Student: What surface does this nanobody cover on its target, the abasic site processing protein from Pseudidiomarina? Here are the sequences, each numbered sequentially rather than by an antibody scheme.

Target: MCGRMNVIAAPITQYLQEQLGLDFQTVDNSDLRPTQRVDVIMSSQRGLLQVTTHWGIQPTWAKHALINAKVETAAQKTTFKRAYAESRCLIPVSGWYEWRLENERKQKYLFSARNQQPLLMAGIVFKGKQGPELVTFTTAPTPTCAVYHDRMPLIIPSQHIDYWFNSTPAQLDAVARHVEDDAIAVERA

Starting nanobody: EVQLLESGGGLVQPGGSLRLSCAASGRTSSLYQMGWFRQAPGKGREFVATILIVLGFTYYGDSVKGRFTISRDNSKNTAYLQMNSLRAEDTAVYYCAAVSNPGIYLPPPSSYQYWGQGTQVTVSS

Structure prediction before any mutation:
């Protein structure tokens, strides 16, 4: 679930320079998977900056790596609440993939912005043994996305970037700032 | 450009402590990571410690974990290496190093862009 991303570097780099004045250097990966490097945006007193992470954390109590967290409950979960308060990030992507079971086989679908611009996925960053580690947020799907999967990535519209970075978890919980349904296109991959 | 200047090296007895400093000057606003490497005579350069400037995450080489602490004073653009419980095998030239690009985990020395001149630490009876 929400475990595969599409990254087309040149449009992302251009978009972030134009919209944010951010020099963002990433690489093409049309099949970005857990454990791999993921370039993210974080906020600091110096402004926005790029951080390189690896996707997923492995708590000592967990049988399996954790790659997602439900945004609806992250503020109350011991594992996620500190990072949600202190270490939020945005992940520029071109899209993401989901699979839907159709006639006993899984069909791949690509989700992307209808206007073909990059999307900003929401996430949180942890200290890992070998460097920063990423967990992405999921949320309830918009109606179009719900046809395919019962969760979707939390997508932050570009006009709400400051709100995402500067609000408390309580403020974010009270007013969700997620992408509108009509902004997402789906195609068979 | 960034210039790095180490200080605080010297002679110390086994079990003693030293604090190394690395002052950064120049275009320091672009720095992402500062760290320390060391080179003993006849050996290659060994990773000692690094700090991610914005996140504050610290990472240490296995031979120094629990004995050394890296920290940073953002107002002075200075990184510190507190070295405690020093041993003879800690004798080396210690180099400060820095990176202006993100995403460095425990990298080889060739990944660091800026290097200081080194400061000698000698642990001897």

Tutor: It covers several strands and their adjoining loops. The binder's CDR2 lies against target M42, S44, L49 and the stretch from F126 to P132, while CDR1 and CDR3 reach target Q50 and V51. All structures and binding changes here are computed, and none is confirmed by measurement.

Student: The first trial on the binder is Y32->N + T58->S + Y59->G. Y32 rests on target V51, T58's backbone hydrogen-bonds to target K127, and Y59 lies along the target's K127 to G131 loop.

Tutor: Predicted affinity falls sharply, and no reliable pose emerges. Removing two aromatic rings probably costs packing, though the edits cannot be separated.

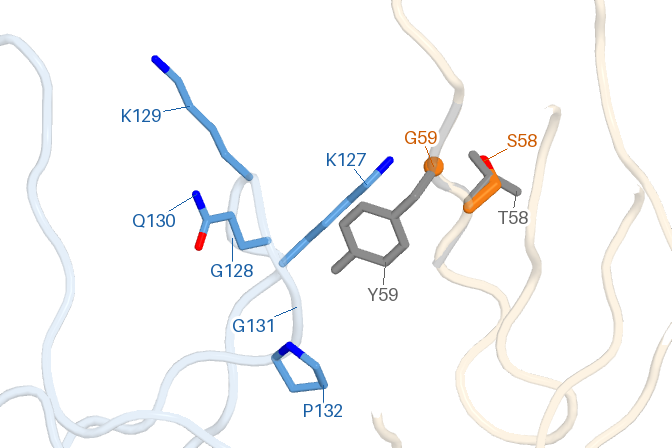
Binder Y59->G + T58->S overlaid on the parent pose by target K127 to P132, with old side chains gray, new ones orange and target residues blue. Throughout, dashed lines are the polar contacts of just the one model drawn; a bond that most other predictions lack is treated as absent in the text.

Student: What about F57->Y + Y59->L + L106->K? F57 packs against target F126, K127 and P132, Y59 follows that loop, and L106 grazes target Q130.

Tutor: It scores far below the parent sequence, with no dependable placement. Leucine lacks tyrosine's hydrogen-bonding hydroxyl, and lysine adds charge near a lysine-bearing loop; either might hurt.

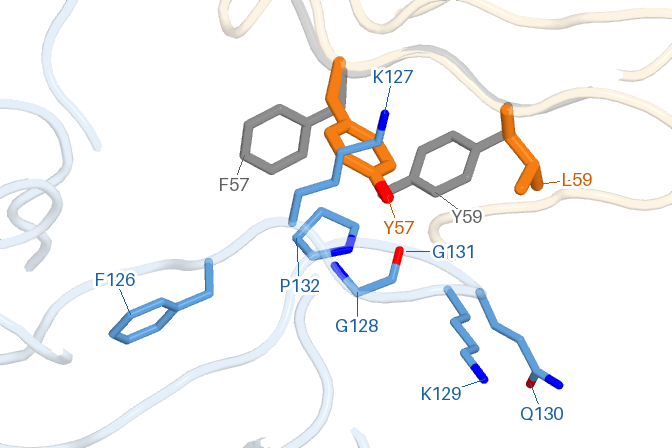
Binder F57->Y + Y59->L overlaid on the parent pose by target F126 to P132.

Student: And S29->E + L55->G + Y105->H? S29 brushes target R46, L55 covers target M42 and P132, and Y105 meets target H54 and Q130.

Tutor: A large predicted loss, with the pose unresolved. Glycine may leave the hydrophobic M42 patch uncovered.

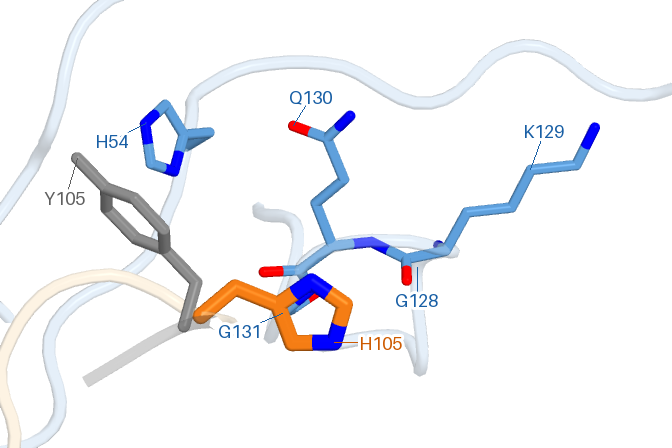
Binder Y105->H overlaid on the parent pose near target H54 and Q130.

Student: Next is I53->A + Y105->N + L106->T. I53 has no stable contact, Y105 meets target H54 and Q130, and L106 skims Q130.

Tutor: This is predicted to weaken binding. No trustworthy pose remains, so contacts cannot explain why.

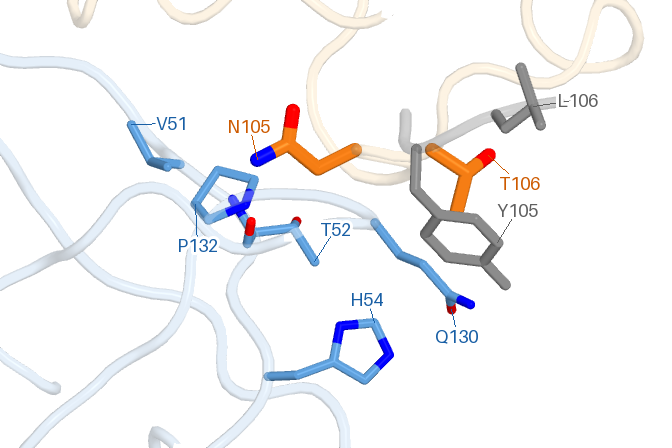
Binder Y105->N + L106->T overlaid on the parent pose near target T52, H54 and Q130.

Student: How about Y32->I + F57->W? Y32 sits on target V51, and F57 on target F126, K127 and P132.

Tutor: Predicted affinity rises, and this becomes the parent sequence. I32 makes no lasting contact, but W57 keeps phenylalanine's partners and adds target V125. Binder Y59 now hydrogen-bonds to target K127's backbone instead of G128's. The larger ring plausibly fills this patch better, though I32 may contribute.

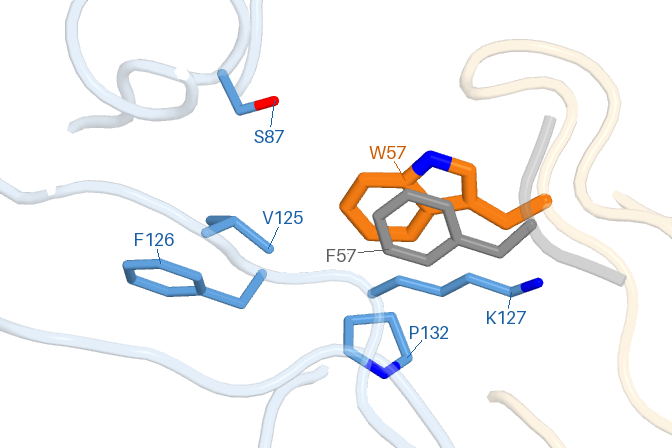
Binder F57->W among target S87, V125, F126, K127 and P132.

Student: Then L52->F + W57->G + Y59->F? L52 touches target P132, W57 covers the V125 patch, and Y59 bonds to target K127.

Tutor: By the model, it is far less likely to bind, and its placement is uncertain. Losing both the tryptophan ring and the tyrosine hydroxyl probably loosens CDR2's hold.

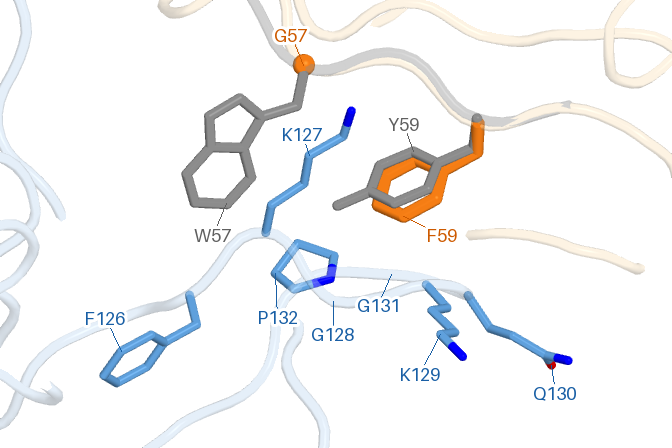
Binder Y59->F + W57->G overlaid on the parent pose by target F126 to P132.

Student: What of V54->T + Y59->I + P102->G? V54 contacts target L49, Y59 the K127 loop, and P102 target Q25 and Q50.

Tutor: It scores well below the parent sequence, without a convincing pose. Isoleucine cannot reproduce tyrosine's flat ring or hydroxyl, and glycine may make CDR3 floppier.

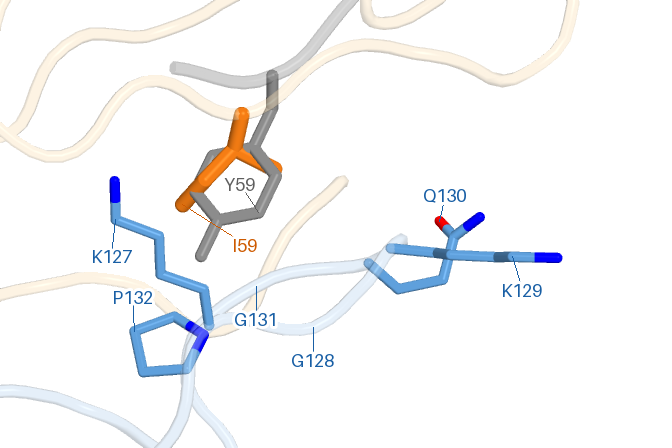
Binder Y59->I beside target K127 to P132.

Student: And V54->W + Y59->E + P102->Y, replacing those same contacts with target L49, the K127 loop, Q25 and Q50?

Tutor: A steep predicted loss, again without a settled pose. The two bulky rings may crowd the interface, and glutamate may replace tyrosine poorly despite the target's nearby lysines.

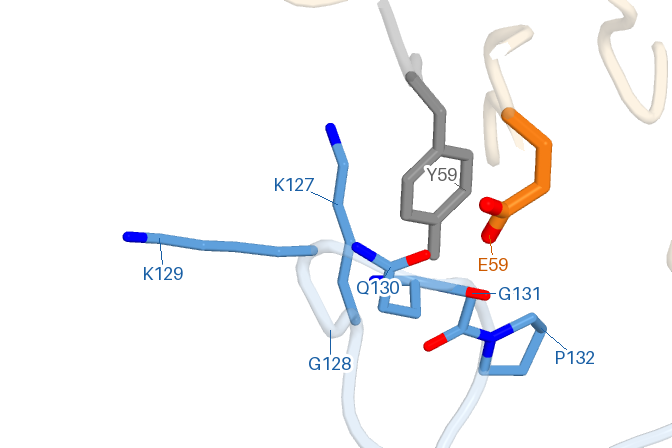
Binder Y59->E beside target K127 to P132.

Student: Now S29->L + L52->D + W57->F. S29 is at the edge of target R46, L52 lies on target P132, and W57 spans V125 to K127 and P132.

Tutor: Predicted affinity drops a long way, and no pose is reliable. Phenylalanine fits in the starting design, so I suspect another edit more, perhaps the charge placed against nonpolar P132.

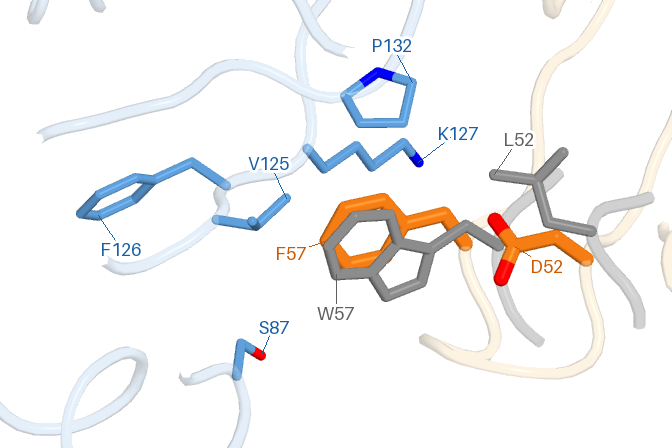
Binder W57->F + L52->D near target V125, F126, K127 and P132.

Student: What about V54->D + G103->R + Y105->E? V54 touches target L49, G103's backbone bonds to target T52, and Y105 now rests on target V51 and T52.

Tutor: A large predicted gain makes this the parent sequence. D54 forms a salt bridge with target R46 and packs against S44 and L49. R103 pairs with target D23 and touches Q25 and Q50, while E105 only grazes T52. Binder I104 gains backbone hydrogen bonds with target Q50 and T52. Complementary charges and backbone pairing probably both help, but no edit is isolated.

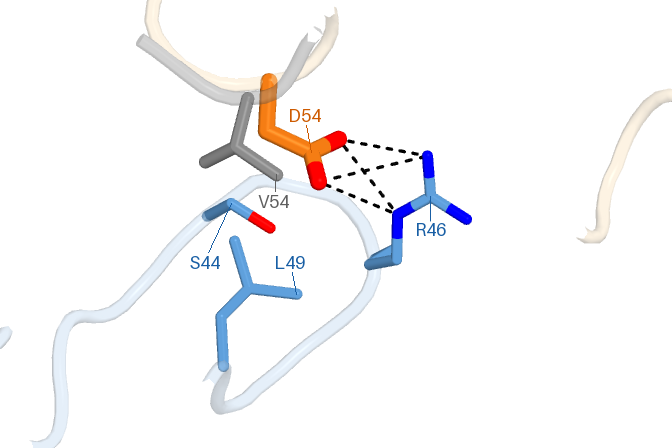
Binder V54->D beside target S44, R46 and L49.

Student: Next, Y59->N + I104->F + L106->D. Y59 holds the target's K127 loop, I104 makes those backbone bonds, and L106 now nestles among target R37, T52, T53, H54 and G131.

Tutor: This is predicted to weaken binding greatly, and the pose changes. N59 bonds to target G128's backbone, while F104 and D106 have no stable contacts. CDR3 seems to lose its footing.

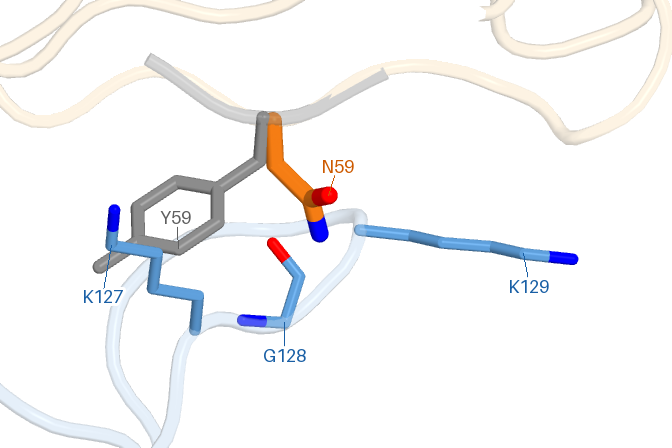
Binder Y59->N by target K127 to K129, with the old binder overlaid on the new pose.

Student: And T58->P + V99->T? T58's backbone bonds to target K127, and V99 has no regular partner.

Tutor: Predicted affinity is about unchanged, so the parent sequence stays. P58 only brushes K127, and T99 still lacks a partner. The lost bond appears dispensable, or is offset by small packing changes elsewhere.

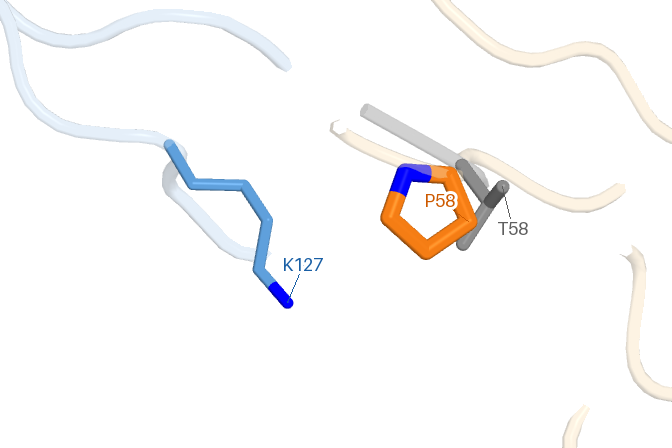
Binder T58->P beside target K127.

Student: How does L52->Y + L106->I fare? L52 now barely reaches target P132, and L106 occupies its niche by target R37 and T52.

Tutor: It scores far below the parent sequence. Y52 packs on P132, but the pose shifts, I106 loses steady contact, and binder Y59's bond to target K127 disappears. The added bulk at 52 or the altered branching at 106 may displace the binder.

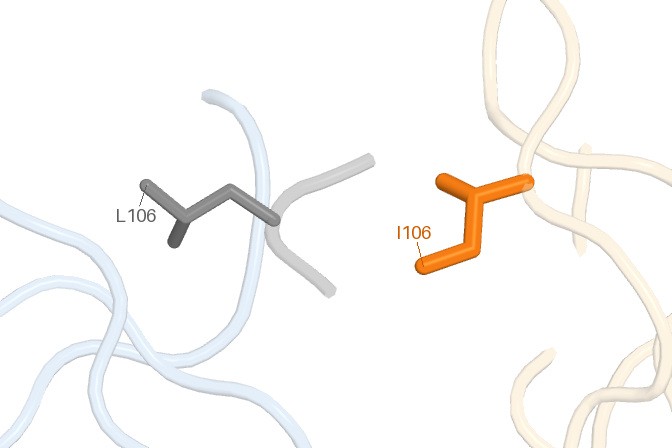
Binder L106->I, with the old binder overlaid on the new pose and no target residue near enough to draw.

Student: Then S30->D + I53->W + D54->L? S30 and I53 skim target R46, with which D54 forms its salt bridge.

Tutor: Predicted affinity falls heavily. L54 touches target S44 and R46 but cannot pair charges, and D30 and W53 remain peripheral. The missing bridge is a likely cause, although CDR3 also loses contacts.

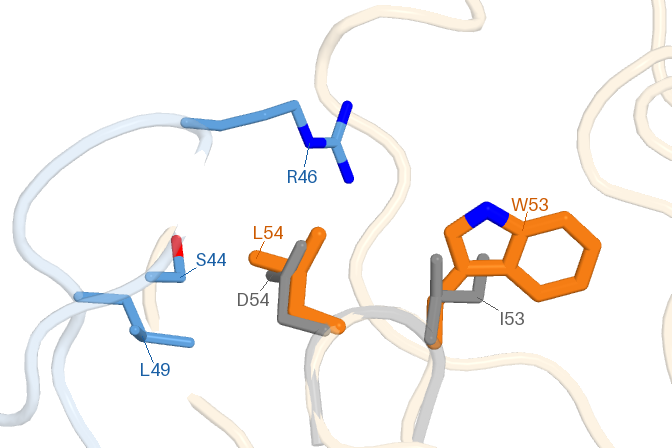
Binder D54->L + I53->W near target S44, R46 and L49.

Student: What about S29->N + I104->P + P107->F? S29's backbone now bonds to target R46, I104 pairs with target Q50 and T52, and P107 touches target G131.

Tutor: This is predicted to strengthen binding and becomes the parent sequence. N29 keeps the R46 bond. The pose shifts: P104's backbone bonds to target R37, F107 packs on target Q130, and binder R103 trades target D23 for D39. Proline lacks the amide hydrogen for full strand pairing, but may stiffen CDR3 in another useful shape.

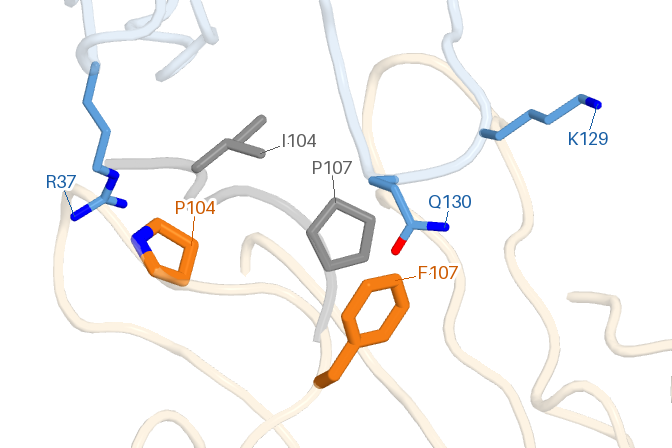
Binder I104->P + P107->F near target R37, K129 and Q130, with the old binder overlaid on the new pose.

Student: And I53->L + Y59->H + R103->E? I53 grazes target R46, and Y59 bonds to target K127. R103 bridges to target D39, packs on V27 and bonds through its backbone to R37, a like charge.

Tutor: It is much less likely to bind, by the model. L53 has no steady partner, H59 bonds to the backbone at target G128 and G131 instead, and E103 only brushes target T52. Reversing the charge near D39 probably contributes, as may the smaller ring at 59.

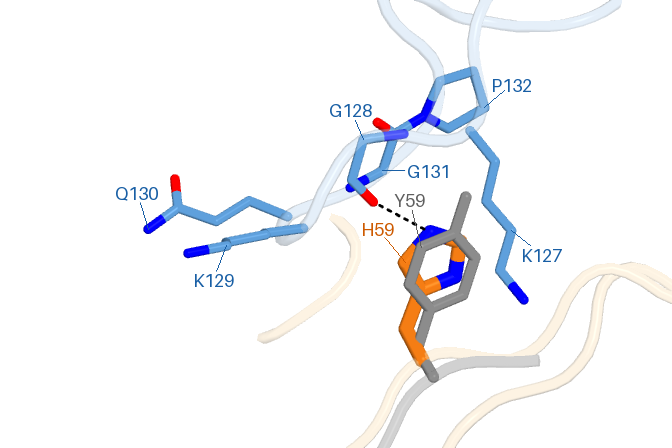
Binder Y59->H beside target K127 to P132.

Student: What of N29->S + W57->F + R103->G? N29 bonds to target R46, W57 covers the V125 patch, and R103 pairs with target D39.

Tutor: A predicted loss. S29 keeps the backbone bond, but F57 misses V125 and G103 gives up the salt bridge. Those two changes are the likelier causes.

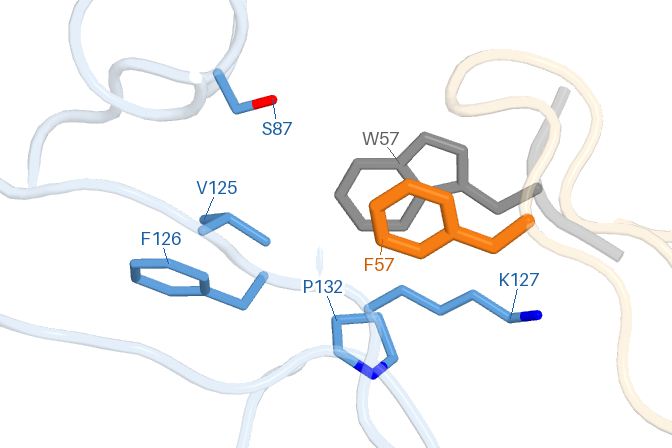
Binder W57->F among target S87, V125, F126, K127 and P132.

Student: And Y59->G + P102->V + R103->A? Y59 lines the target's K127 loop, P102 touches target Q25, and R103 engages target V27, R37 and D39.

Tutor: Predicted affinity falls sharply, leaving no credible pose. Trimming 59 and 103 probably removes anchors from two binder loops at once.

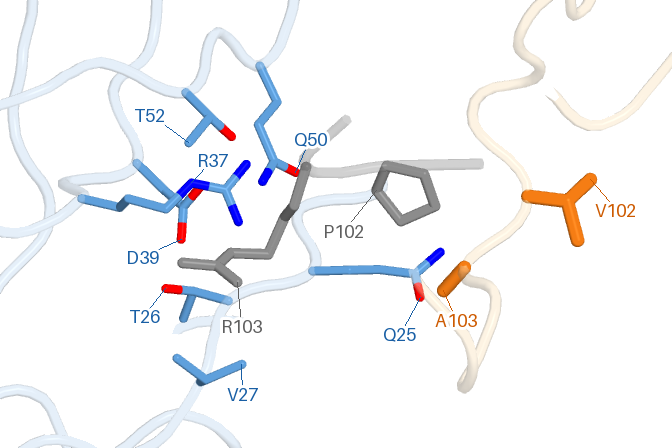
Binder R103->A + P102->V overlaid on the parent pose near target Q25, V27, R37 and D39.

Student: Which design comes out best?

Tutor: The one carrying Y32->I + F57->W, then V54->D + G103->R + Y105->E, then S29->N + I104->P + P107->F. Its predicted binding is far above the start's, and its modelled interface is confident.

Its sequence: EVQLLESGGGLVQPGGSLRLSCAASGRTNSLIQMGWFRQAPGKGREFVATILIDLGWTYYGDSVKGRFTISRDNSKNTAYLQMNSLRAEDTAVYYCAAVSNPRPELFPPSSYQYWGQGTQVTVSS

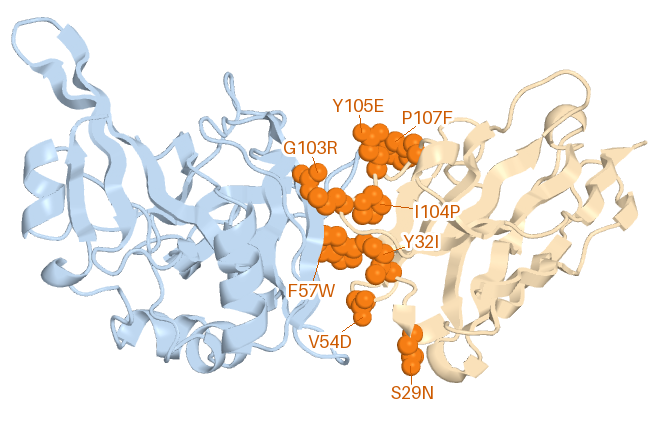
The final complex, with the target pale blue, the binder pale orange and side chains that differ from the start as orange spheres.

Student: So what does this target want from a binder?

Tutor: Edits come in groups, so each preference is an inference. In CDR2, the predictions favor tryptophan at 57 over target V125, F126, K127 and P132, and tyrosine at 59 along the K127 loop. They favor aspartate at 54 facing target R46, with leucines at 52 and 55 covering target P132, M42 and V51.

In CDR3, they favor arginine at 103 reaching an acidic target residue, D39 in the final pose. Prolines at 102 and 104, leucine at 106 and phenylalanine at 107 complete the contact with target Q25, R37, G131 and Q130. CDR1 holds target R46 through backbone bonds at 29 and 31, while binder positions 58 and 99 appear tolerant.

The predictions argue against shrinking 55 or 57, adding bulk or charge at 52, and removing the charges at 54 and 103. They argue most consistently against replacing binder Y59, since every trial that does so brings a large predicted loss.